Nanobody design against phosphoglycerate mutase: questions and answers, one residue at a time

The target is a phosphoglycerate mutase from Lachnospiraceae: MKIFIMRHGETDFNQAHRLQGQKDIPLNENGRDQARLAAEEFRQRGILFNRVISSPLFRARETAKIVSRQEDMEIFNSLMEIDFGRYEGIKYEDIDENMRNFFHDPQKFIPMRKMESYTHLFERISHFLDWLKQLEGEGNLLILSHGAAIHAMMNQIYQLKLYDFWKQPIGNCGYFVVEIQDGQFRVVEENFRDGKNNYLKK
The starting nanobody, numbered like the target sequentially along the chain shown: EVQLVESGGGLVQTGGSLRLSCTASGSISDFLVMGWYRQVPGTQYELVAGILDDDETTYEDSVKGRFTISRDNAKNTLYLQMNSLKPEDTGMYYCAGLRFGEKEFSWGQGTQVTVSS

Computed backbone of the complex, before any changes:
């Protein structure tokens, strides 16, 4: 079984360089086009998805629907984006040093004003990955999630330290593919689509 | 400009206690968040404990249950009570905070904590 872990397509908040957490922002038209291109690339490779899992947020669900060409999907709240709390919607250029630390020096970050901590993000993502390791079957699984949530998955799967959390950017509709071997993840493909909507490139 | 000055560091044996103090030249009630950071020479700073303007606190996992951050607005002072100290707690401890309306942290000069075996 191959497991495709994908970031949702572009939204207006991504285009405007605004922090986007759990506010339910839809794809913009470019984001829908990105998802259609990904769907066509998978079709040309003969890749069909037997199972689709998504964050409950609309941008992730809409991306999953377009990429998989399916309406039926399983929803996991653990796949939601980090809760930015009172930082939600702030432009990246206007963030304070605490939020700059979140992206550039994670060990210095203080979760404030209802923002989710790295610890809480890692805990809910760890629970999801533990469940995922127990799946059996053949074919292809598609998982749709968000920037920070996918970085938390990558942190665990690639066994990165916290200071490397943001080291490998993932663009809109960027993804990587894992298999489960002897109860552990093994990365078999990377297509991160390093894009202009990456918080770490500013 | 607000100045932060730390005190209370020193040499202590394993299992001992210290109380760090951080006195501000201005009102600490104007800070959205304050915290204690520590650094082992040649490494980056790491957060030890933080406290918000509503007194909600956060702690690094390795210090939970041993360290307590608190503040006294009347004395313009932030505290870190450090109990059950371990050699791993050795480092330079810094007070820092982000004031309302500012984008940059204010930092103290640091106070050395050394925990002997």
């Amino acid at each position: 079984m191959k497991i495709f872990i994908m970031r949702h397509g572009e939204t207006d908040f991504n285009q405007a360089h605004r922090l986007q957490g759990q506010k339910d922002i839809p794809l913009n038209e470019n984001g829908r086009d990105q998802a259609r291109l990904a769907a066509e690339e998978f079709r040309q490779r003969g890749i069909l998805f037997n199972r689709v899992i998504s964050s409950p947020l609309f941008r992730a669900r809409e991306t999953a629907k377009i990429v998989s060409r399916q309406e039926d999907m399983e929803i996991f709240n653990s796949l939601m984006e980090i809760d930015f709390g009172r930082y939600e919607g702030i432009k990246y250029e206007d963030i304070d040093e605490n939020m700059r630390n979140f992206f550039h020096d994670p060990q210095k970050f203080i979760p404030m004003r209802k923002m989710e901590s790295y610890t809480h993000l890692f805990e809910r993502i760890s629970h999801f990955l533990d469940w995922l390791k127990q799946l059996e079957g053949e074919g292809n699984l598609l998982i749709l999630s968000h920037g920070a949530a996918i970085h938390a998955m990558m942190n665990q799967i690639y066994q990165l330290k916290l200071y490397d959390f943001w080291k490998q950017p993932i663009g809109n509709c960027g993804y990587f593919v894992v298999e489960i071997q002897d109860g552990q993840f093994r990365v078999v493909e990377e297509n991160f689509r390093d894009g202009k909507n990456n918080y770490l490139k500013k | 400009e607000v100045q932060l000055v730390e005190s209370g560091g020193g040499l202590v044996q394993t299992g001992g206690s210290l109380r760090l103090s951080c006195t501000a030249s201005g009102s600490i009630s104007d800070f959205l968040v304050m915290g204690w950071y520590r650094q082992v020479p040649g490494t980056q700073y790491e957060l030890v404990a933080g406290i918000l303007d509503d007194d909600e606190t956060t702690y690094e996992d390795s210090v939970k249950g041993r360290f307590t951050i608190s503040r006294d607005n009347a004395k313009n002072t932030l505290y870190l009570q450090m109990n059950s100290l371990k050699p791993e707690d050795t480092g330079m401890y810094y007070c820092a905070g982000l004031r309302f309306g500012e984008k940059e942290f204010s930092w103290g000069q640091g106070t050395q904590v050394t925990v002997s075996s």
Every structure and every verdict on binding below is computed, not measured in an experiment.

1. We are deciding which designs to keep: should F100V, in the binder's CDR3 loop, bind the target worse than the parent sequence, here the starting nanobody? No, it is predicted to bind better. The contacts don't say why. Phe100 has no steady contact with the target, and neither does Val100. Val is smaller and not aromatic, so any benefit is probably indirect, perhaps within the loop itself. F100V is carried forward, and this design becomes the parent sequence.

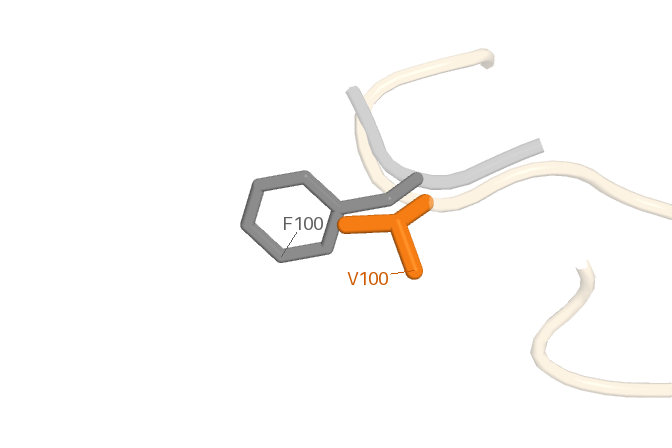
Close-up of F100V, with the old side chain in gray and the new one in orange; no target residue, which would be blue, is close enough to be drawn. These views use one predicted model apiece and draw its polar contacts as dashes; only those that persist from model to model count as bonds in the text.

2. Does the double replacement L32F/F105L, one change in CDR1 and one in CDR3, tend to improve or spoil binding? It is predicted to spoil it. In the parent sequence, binder Leu32 packs against target Met112. Binder Phe105 lies against target Glu97 and Asn98, and its backbone hydrogen-bonds to Glu97. The model finds no reliable placement for the new side chains, so their contacts can't be read. Leu105 lacks the aromatic ring of Phe, which may matter, but the two changes can't be separated here. The parent sequence stays.

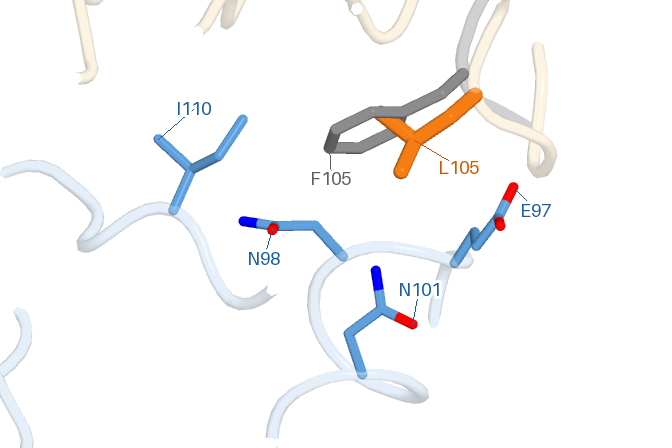
Close-up of F105L, with target residues Glu97, Asn98, Asn101 and Ile110.

3. Would L52R/L98Y, which alters CDR2 and CDR3 together, be a stronger or a weaker candidate? Much weaker, by prediction. Binder Leu52 packs on target Met112, and binder Leu98 touches both Asp96 and Met112 of the target. With Arg52 and Tyr98 in place, the modelled pose is too uncertain to show what replaces those contacts. Both new side chains are larger and more polar than Leu, which may suit this patch poorly, though the pair doesn't reveal which one does the harm. The parent sequence is unchanged.

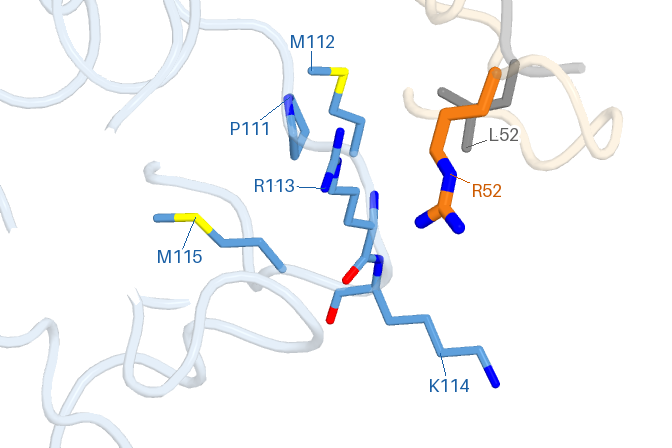
Close-up of L52R, with target residues Pro111, Met112, Arg113, Lys114 and Met115.

4. If we must choose which designs to keep, should L98H, a single change in CDR3, bind worse than the parent sequence? Yes, far worse, according to the prediction. Leu98 of the binder rests on target Asp96 and Met112. His98 yields no dependable pose, so its own contacts are unknown. His is more polar than Leu, and probably a poorer partner for the nonpolar side chain of Met112. The design is set aside.

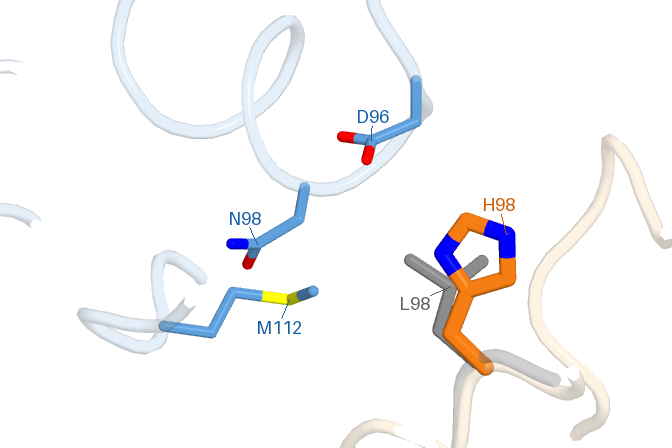
Close-up of L98H, laid onto the earlier design's pose, with target residues Asp96, Asn98 and Met112.

5. Does L32V, in CDR1, improve or spoil binding? It seems to do neither: the predicted binding is about the same. Leu32 of the binder packs on target Met112, and Val32 does so too. Elsewhere, binder Tyr37 no longer packs on target Ile110, and binder Leu98 loses its contact with Met112, yet the prediction hardly moves. Both side chains are nonpolar, which is probably what this contact needs. Without a gain, L32V isn't carried forward.

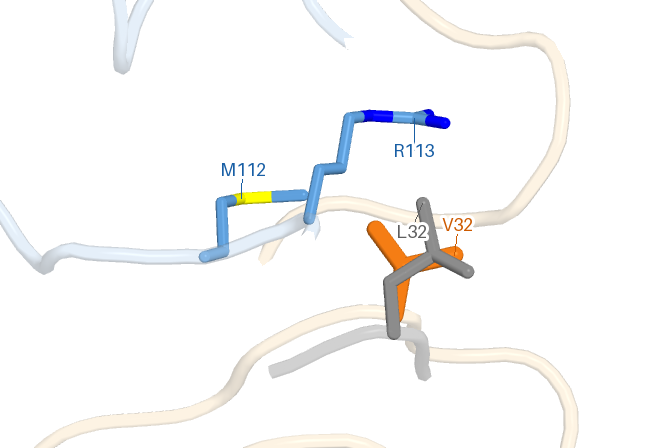
Close-up of L32V, with target residues Met112 and Arg113.

6. Would L32M, at the same CDR1 position, be a stronger or a weaker candidate? Neither; it is predicted to be roughly equivalent. Met32 of the binder keeps the packing on target Met112 that Leu32 provides. Met is longer and more flexible than Leu but still nonpolar, so the contact probably tolerates a change of shape as long as the side chain stays greasy. The parent sequence stays as it is.

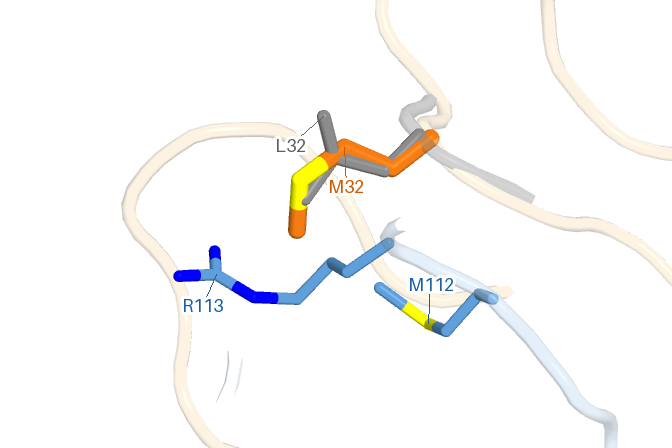
Close-up of L32M, with target residues Met112 and Arg113.

7. Should L98Y, now tested without any partner, bind worse than the parent sequence? Yes, far worse, the model predicts. Leu98 of the binder packs on target Asp96 and Met112, while Tyr98 gives no trustworthy pose. Tyr is bulkier than Leu and carries a hydroxyl, and either feature may be unwelcome. The result also sheds light on L52R/L98Y: Tyr98 alone is enough for a large predicted loss, so that pair says little about Arg52. L98Y is dropped.

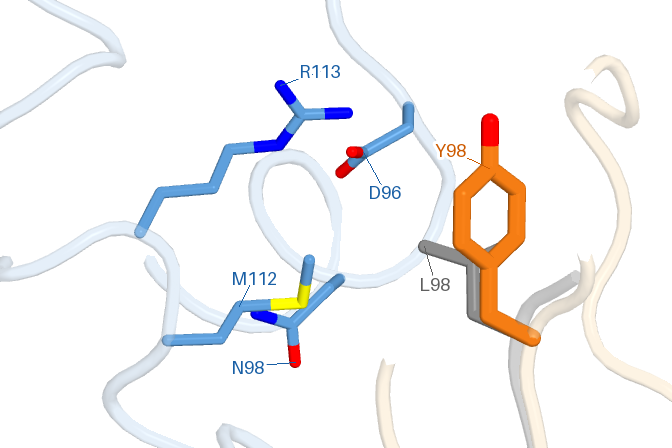
Close-up of L98Y, laid onto the earlier design's pose, with target residues Asp96, Asn98, Met112 and Arg113.

8. Does L52F, in CDR2, tend to improve or spoil binding? It is predicted to spoil it, even though it adds contacts. Leu52 of the binder touches only Met112 of the target, whereas Phe52 spreads over Ile110, Pro111, Met112 and Arg113. Binder Asp54 also gains a salt bridge with target Arg113. In CDR3, however, binder Leu98 loses Met112 and binder Lys103 loses its packing on Asp96. The large ring may gain its contacts at the expense of the other loop. The parent sequence stays.

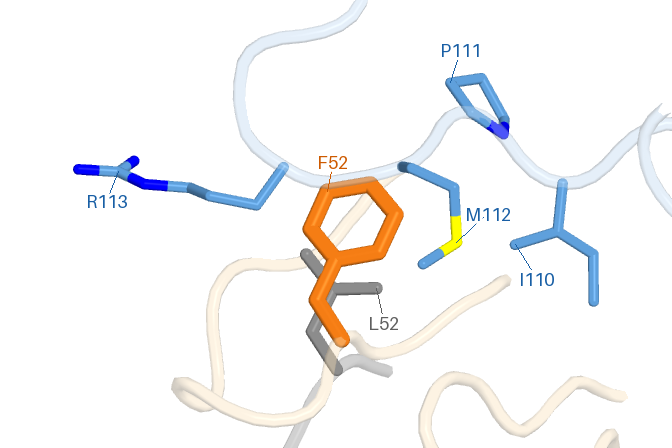
Close-up of L52F, with target residues Ile110, Pro111, Met112 and Arg113.

9. Would T58G, near the end of CDR2, be a stronger or a weaker candidate? Much weaker, by prediction. Thr58 of the binder packs on target Pro111. Gly has no side chain to make that contact, and the variant's pose is too unsure to show anything in its place. The missing side chain is a likely part of the loss, although Gly also makes a backbone more flexible. T58G isn't kept.

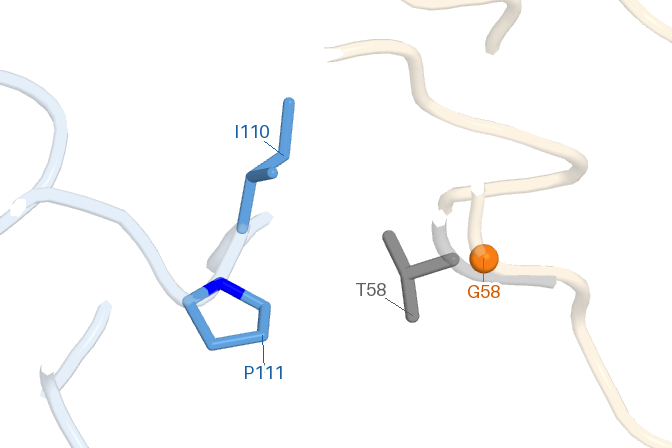
Close-up of T58G, with target residues Ile110 and Pro111.

10. Should E104H, in CDR3, bind worse than the parent sequence? No, about the same, as far as the prediction can tell. Glu104 of the binder forms a salt bridge with target Arg100 but also sits near target Glu97, which carries the same negative charge. His104 gives up the salt bridge and only grazes Glu97. One favorable and one unfavorable charge contact disappear together, which may be why the balance barely shifts. Other contacts change as well: binder Asp54 gains a salt bridge with target Arg113, while binder Leu98 loses Met112. The parent sequence is retained.

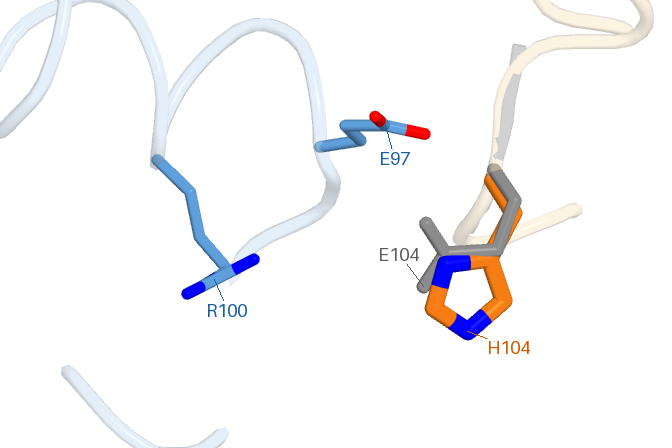
Close-up of E104H, with target residues Glu97 and Arg100.

11. Does L98V/F105L, two changes within CDR3, improve or spoil binding? It is predicted to spoil it badly. In the parent sequence, binder Leu98 packs on target Asp96 and Met112, and binder Phe105 packs on Glu97 and Asn98. Neither Val98 nor Leu105 is placed with any confidence. Both new side chains are smaller than the ones they replace, so lost packing is a reasonable guess, but the blame can't be divided between them. The parent sequence stays.

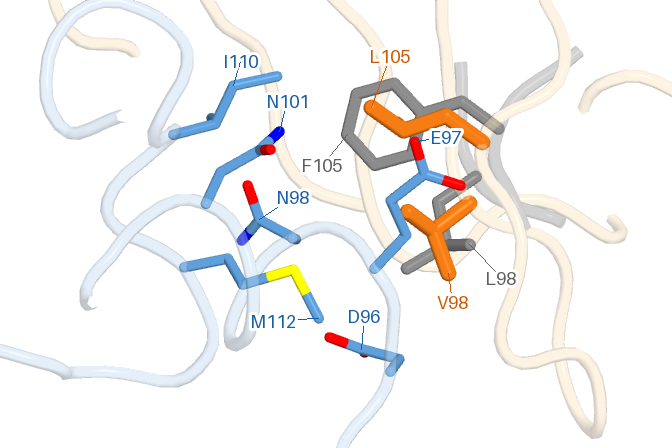
Close-up of F105L and L98V, with target residues Asp96, Glu97, Asn98, Asn101, Ile110 and Met112.

12. Would L32V/E104N, joining a CDR1 change to a CDR3 change, be a stronger or a weaker candidate? Stronger, it is predicted. Val32 still packs on target Met112. Asn104 exchanges the salt bridge of Glu104 for a hydrogen bond to target Arg100, and is uncharged beside target Glu97. Since L32V alone made little difference, Asn104 may supply much of the gain, by keeping a link to Arg100 without the like charge. E104N was not tested alone, so this remains an inference. Both replacements are carried forward in the new parent sequence.

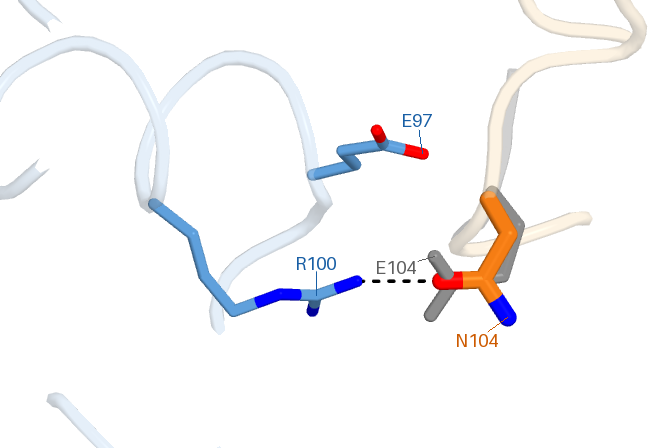
Close-up of E104N, with target residues Glu97 and Arg100.

13. Should L52N, in CDR2, bind worse than the parent sequence? No, far better, according to the prediction. Leu52 of the binder packs on target Met112. Asn52 gives up that greasy contact, and its side chain hydrogen-bonds to the backbone of target Pro111. Binder Asp54 now also packs on target Arg113. A small polar side chain probably suits this spot because it can bond to the target's backbone, which neither Leu nor Phe can do through its side chain. L52N joins the parent sequence.

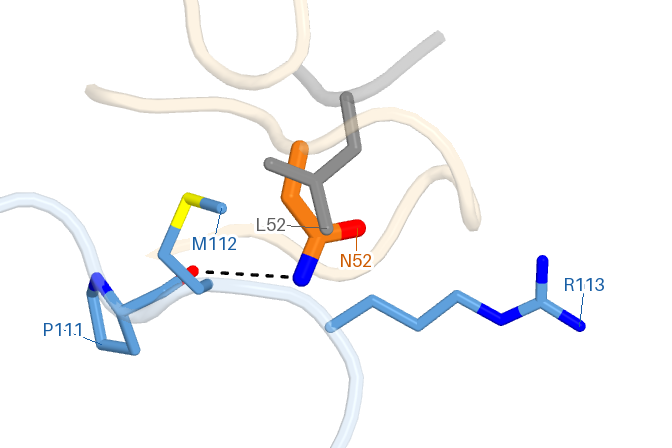
Close-up of L52N, with target residues Pro111, Met112 and Arg113.

14. Does I51N/L98F, one change in CDR2 and one in CDR3, improve or spoil binding? It is predicted to spoil it. Position 51 of the binder only grazes target Ile110, whether it holds Ile or Asn. Leu98 packs on target Asp96, while Phe98 reaches Asp96, Asn98 and Met112. Meanwhile, the backbone of binder Lys103 loses its hydrogen bond to target Arg100. The bulkier Phe98 may disturb the loop, but Asn51 can't be cleared of blame. The parent sequence stays.

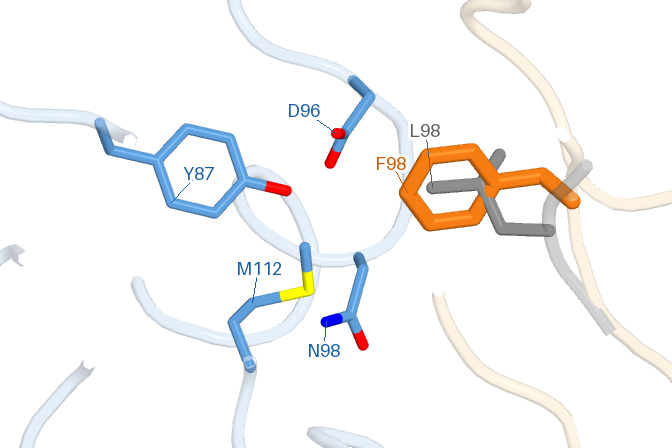
Close-up of L98F, with target residues Tyr87, Asp96, Asn98 and Met112.

15. Would T58S, in CDR2, be a stronger or a weaker candidate? Weaker, by prediction. Thr58 of the binder packs on target Pro111, but Ser58 makes only slight contact with Pro111 and Ile110. Ser keeps the hydroxyl and lacks the methyl group, so the methyl is probably what matters against Pro111. Binder Asp54 also loses its packing on target Arg113. T58S isn't kept.

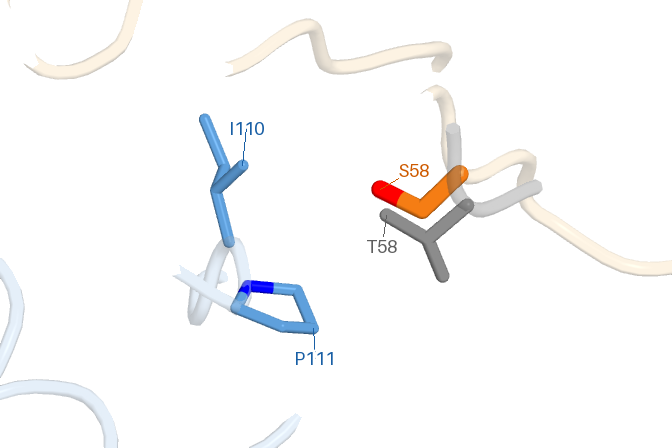
Close-up of T58S, with target residues Ile110 and Pro111.

16. Should N104F/F105L, two neighbors in CDR3, bind worse than the parent sequence? Yes, far worse, the model predicts. Phe104 can't repeat the side-chain hydrogen bond of Asn104 to target Arg100, and merely brushes Glu97. Leu105 keeps its backbone hydrogen bond to Glu97 and some packing there, but loses Asn98. The backbone of binder Lys103 also loses its bond to Arg100. The missing polar link to Arg100 is a plausible cause, though the two changes remain entangled. The parent sequence stays.

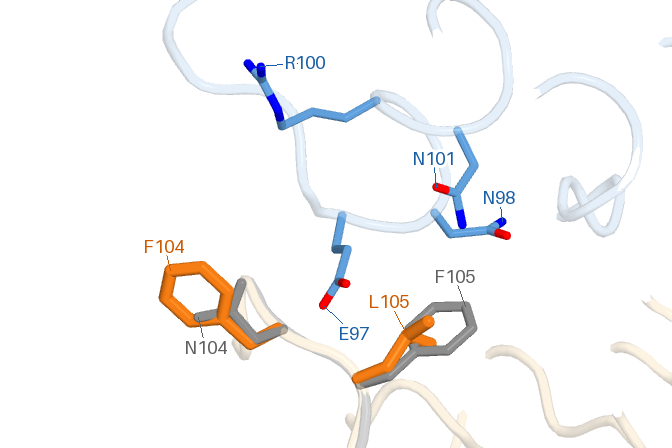
Close-up of F105L and N104F, with target residues Glu97, Asn98, Arg100 and Asn101.

17. Does L98K/K103Y, again within CDR3, improve or spoil binding? It is predicted to spoil it badly. Leu98 of the binder packs on target Asp96, and the backbone of binder Lys103 hydrogen-bonds to target Glu97 and Arg100. Lys98 would place a positive charge near the negative Asp96, yet any such attraction isn't enough to rescue the design. No firm pose emerges, so the contacts don't explain the loss or assign it to either change. The parent sequence stands.

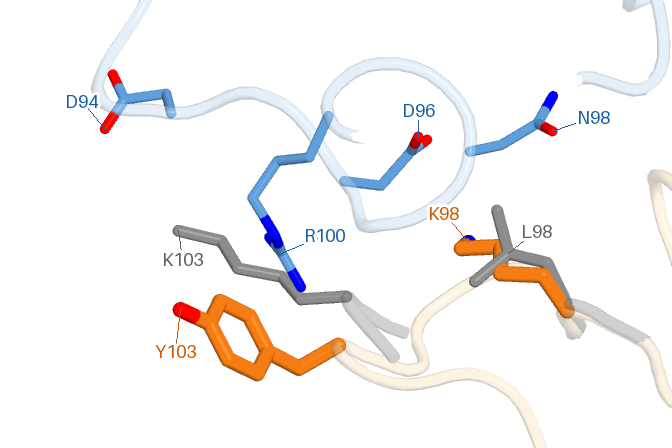
Close-up of K103Y and L98K, laid onto the earlier design's pose, with target residues Asp94, Asp96, Asn98 and Arg100.

The best design overall is therefore the one reached with L52N. It carries L32V, L52N, F100V and E104N, and is predicted to bind far better than the starting nanobody: EVQLVESGGGLVQTGGSLRLSCTASGSISDFVVMGWYRQVPGTQYELVAGINDDDETTYEDSVKGRFTISRDNAKNTLYLQMNSLKPEDTGMYYCAGLRVGEKNFSWGQGTQVTVSS

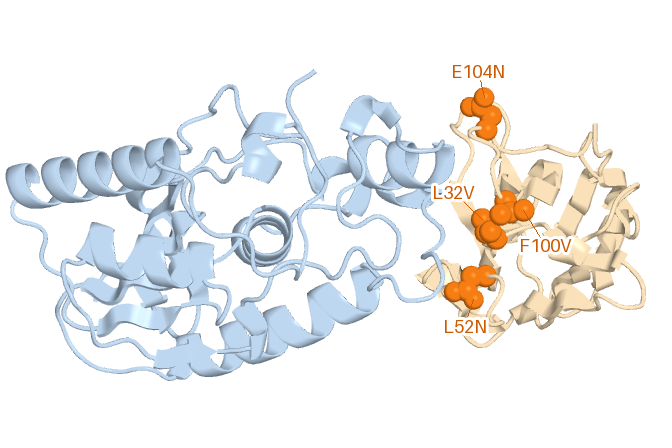
The whole final complex, with the target in pale blue, the binder in pale orange, and the side chains that differ from the start as orange spheres.

What does this target want from a binder? The predictions favor a nonpolar side chain at position 32, where Leu, Met and Val all pack on target Met112 with similar results. At 52 they favor small, polar Asn, bonded to the backbone of target Pro111, over Leu or the larger Phe; Arg was tried only alongside a harmful change. At 58 they favor Thr, since Ser is worse and Gly far worse.

In CDR3, Leu98 is best left alone. His and Tyr are each far worse by themselves, and Phe, Val and Lys appear only in losing combinations. Asn104 seems to suit target Arg100 and Glu97, although its benefit was seen only together with L32V. Phe105 is worth keeping, with some doubt, because Leu105 was never tested alone. The backbone of Lys103 bonds to target Glu97 and Arg100, so changes nearby call for care. Val100 helps without touching the target.

Other modelled contacts were never tested by replacement: Val33 and Leu47 on target Ile110, Tyr37 on the backbone of target Lys108, and Asp53 in a salt bridge with target Arg86. They are sensible to preserve. Above all, the predictions warn against counting contacts: Phe52 and Phe98 both touch more of the target, yet the designs carrying them are predicted to bind worse.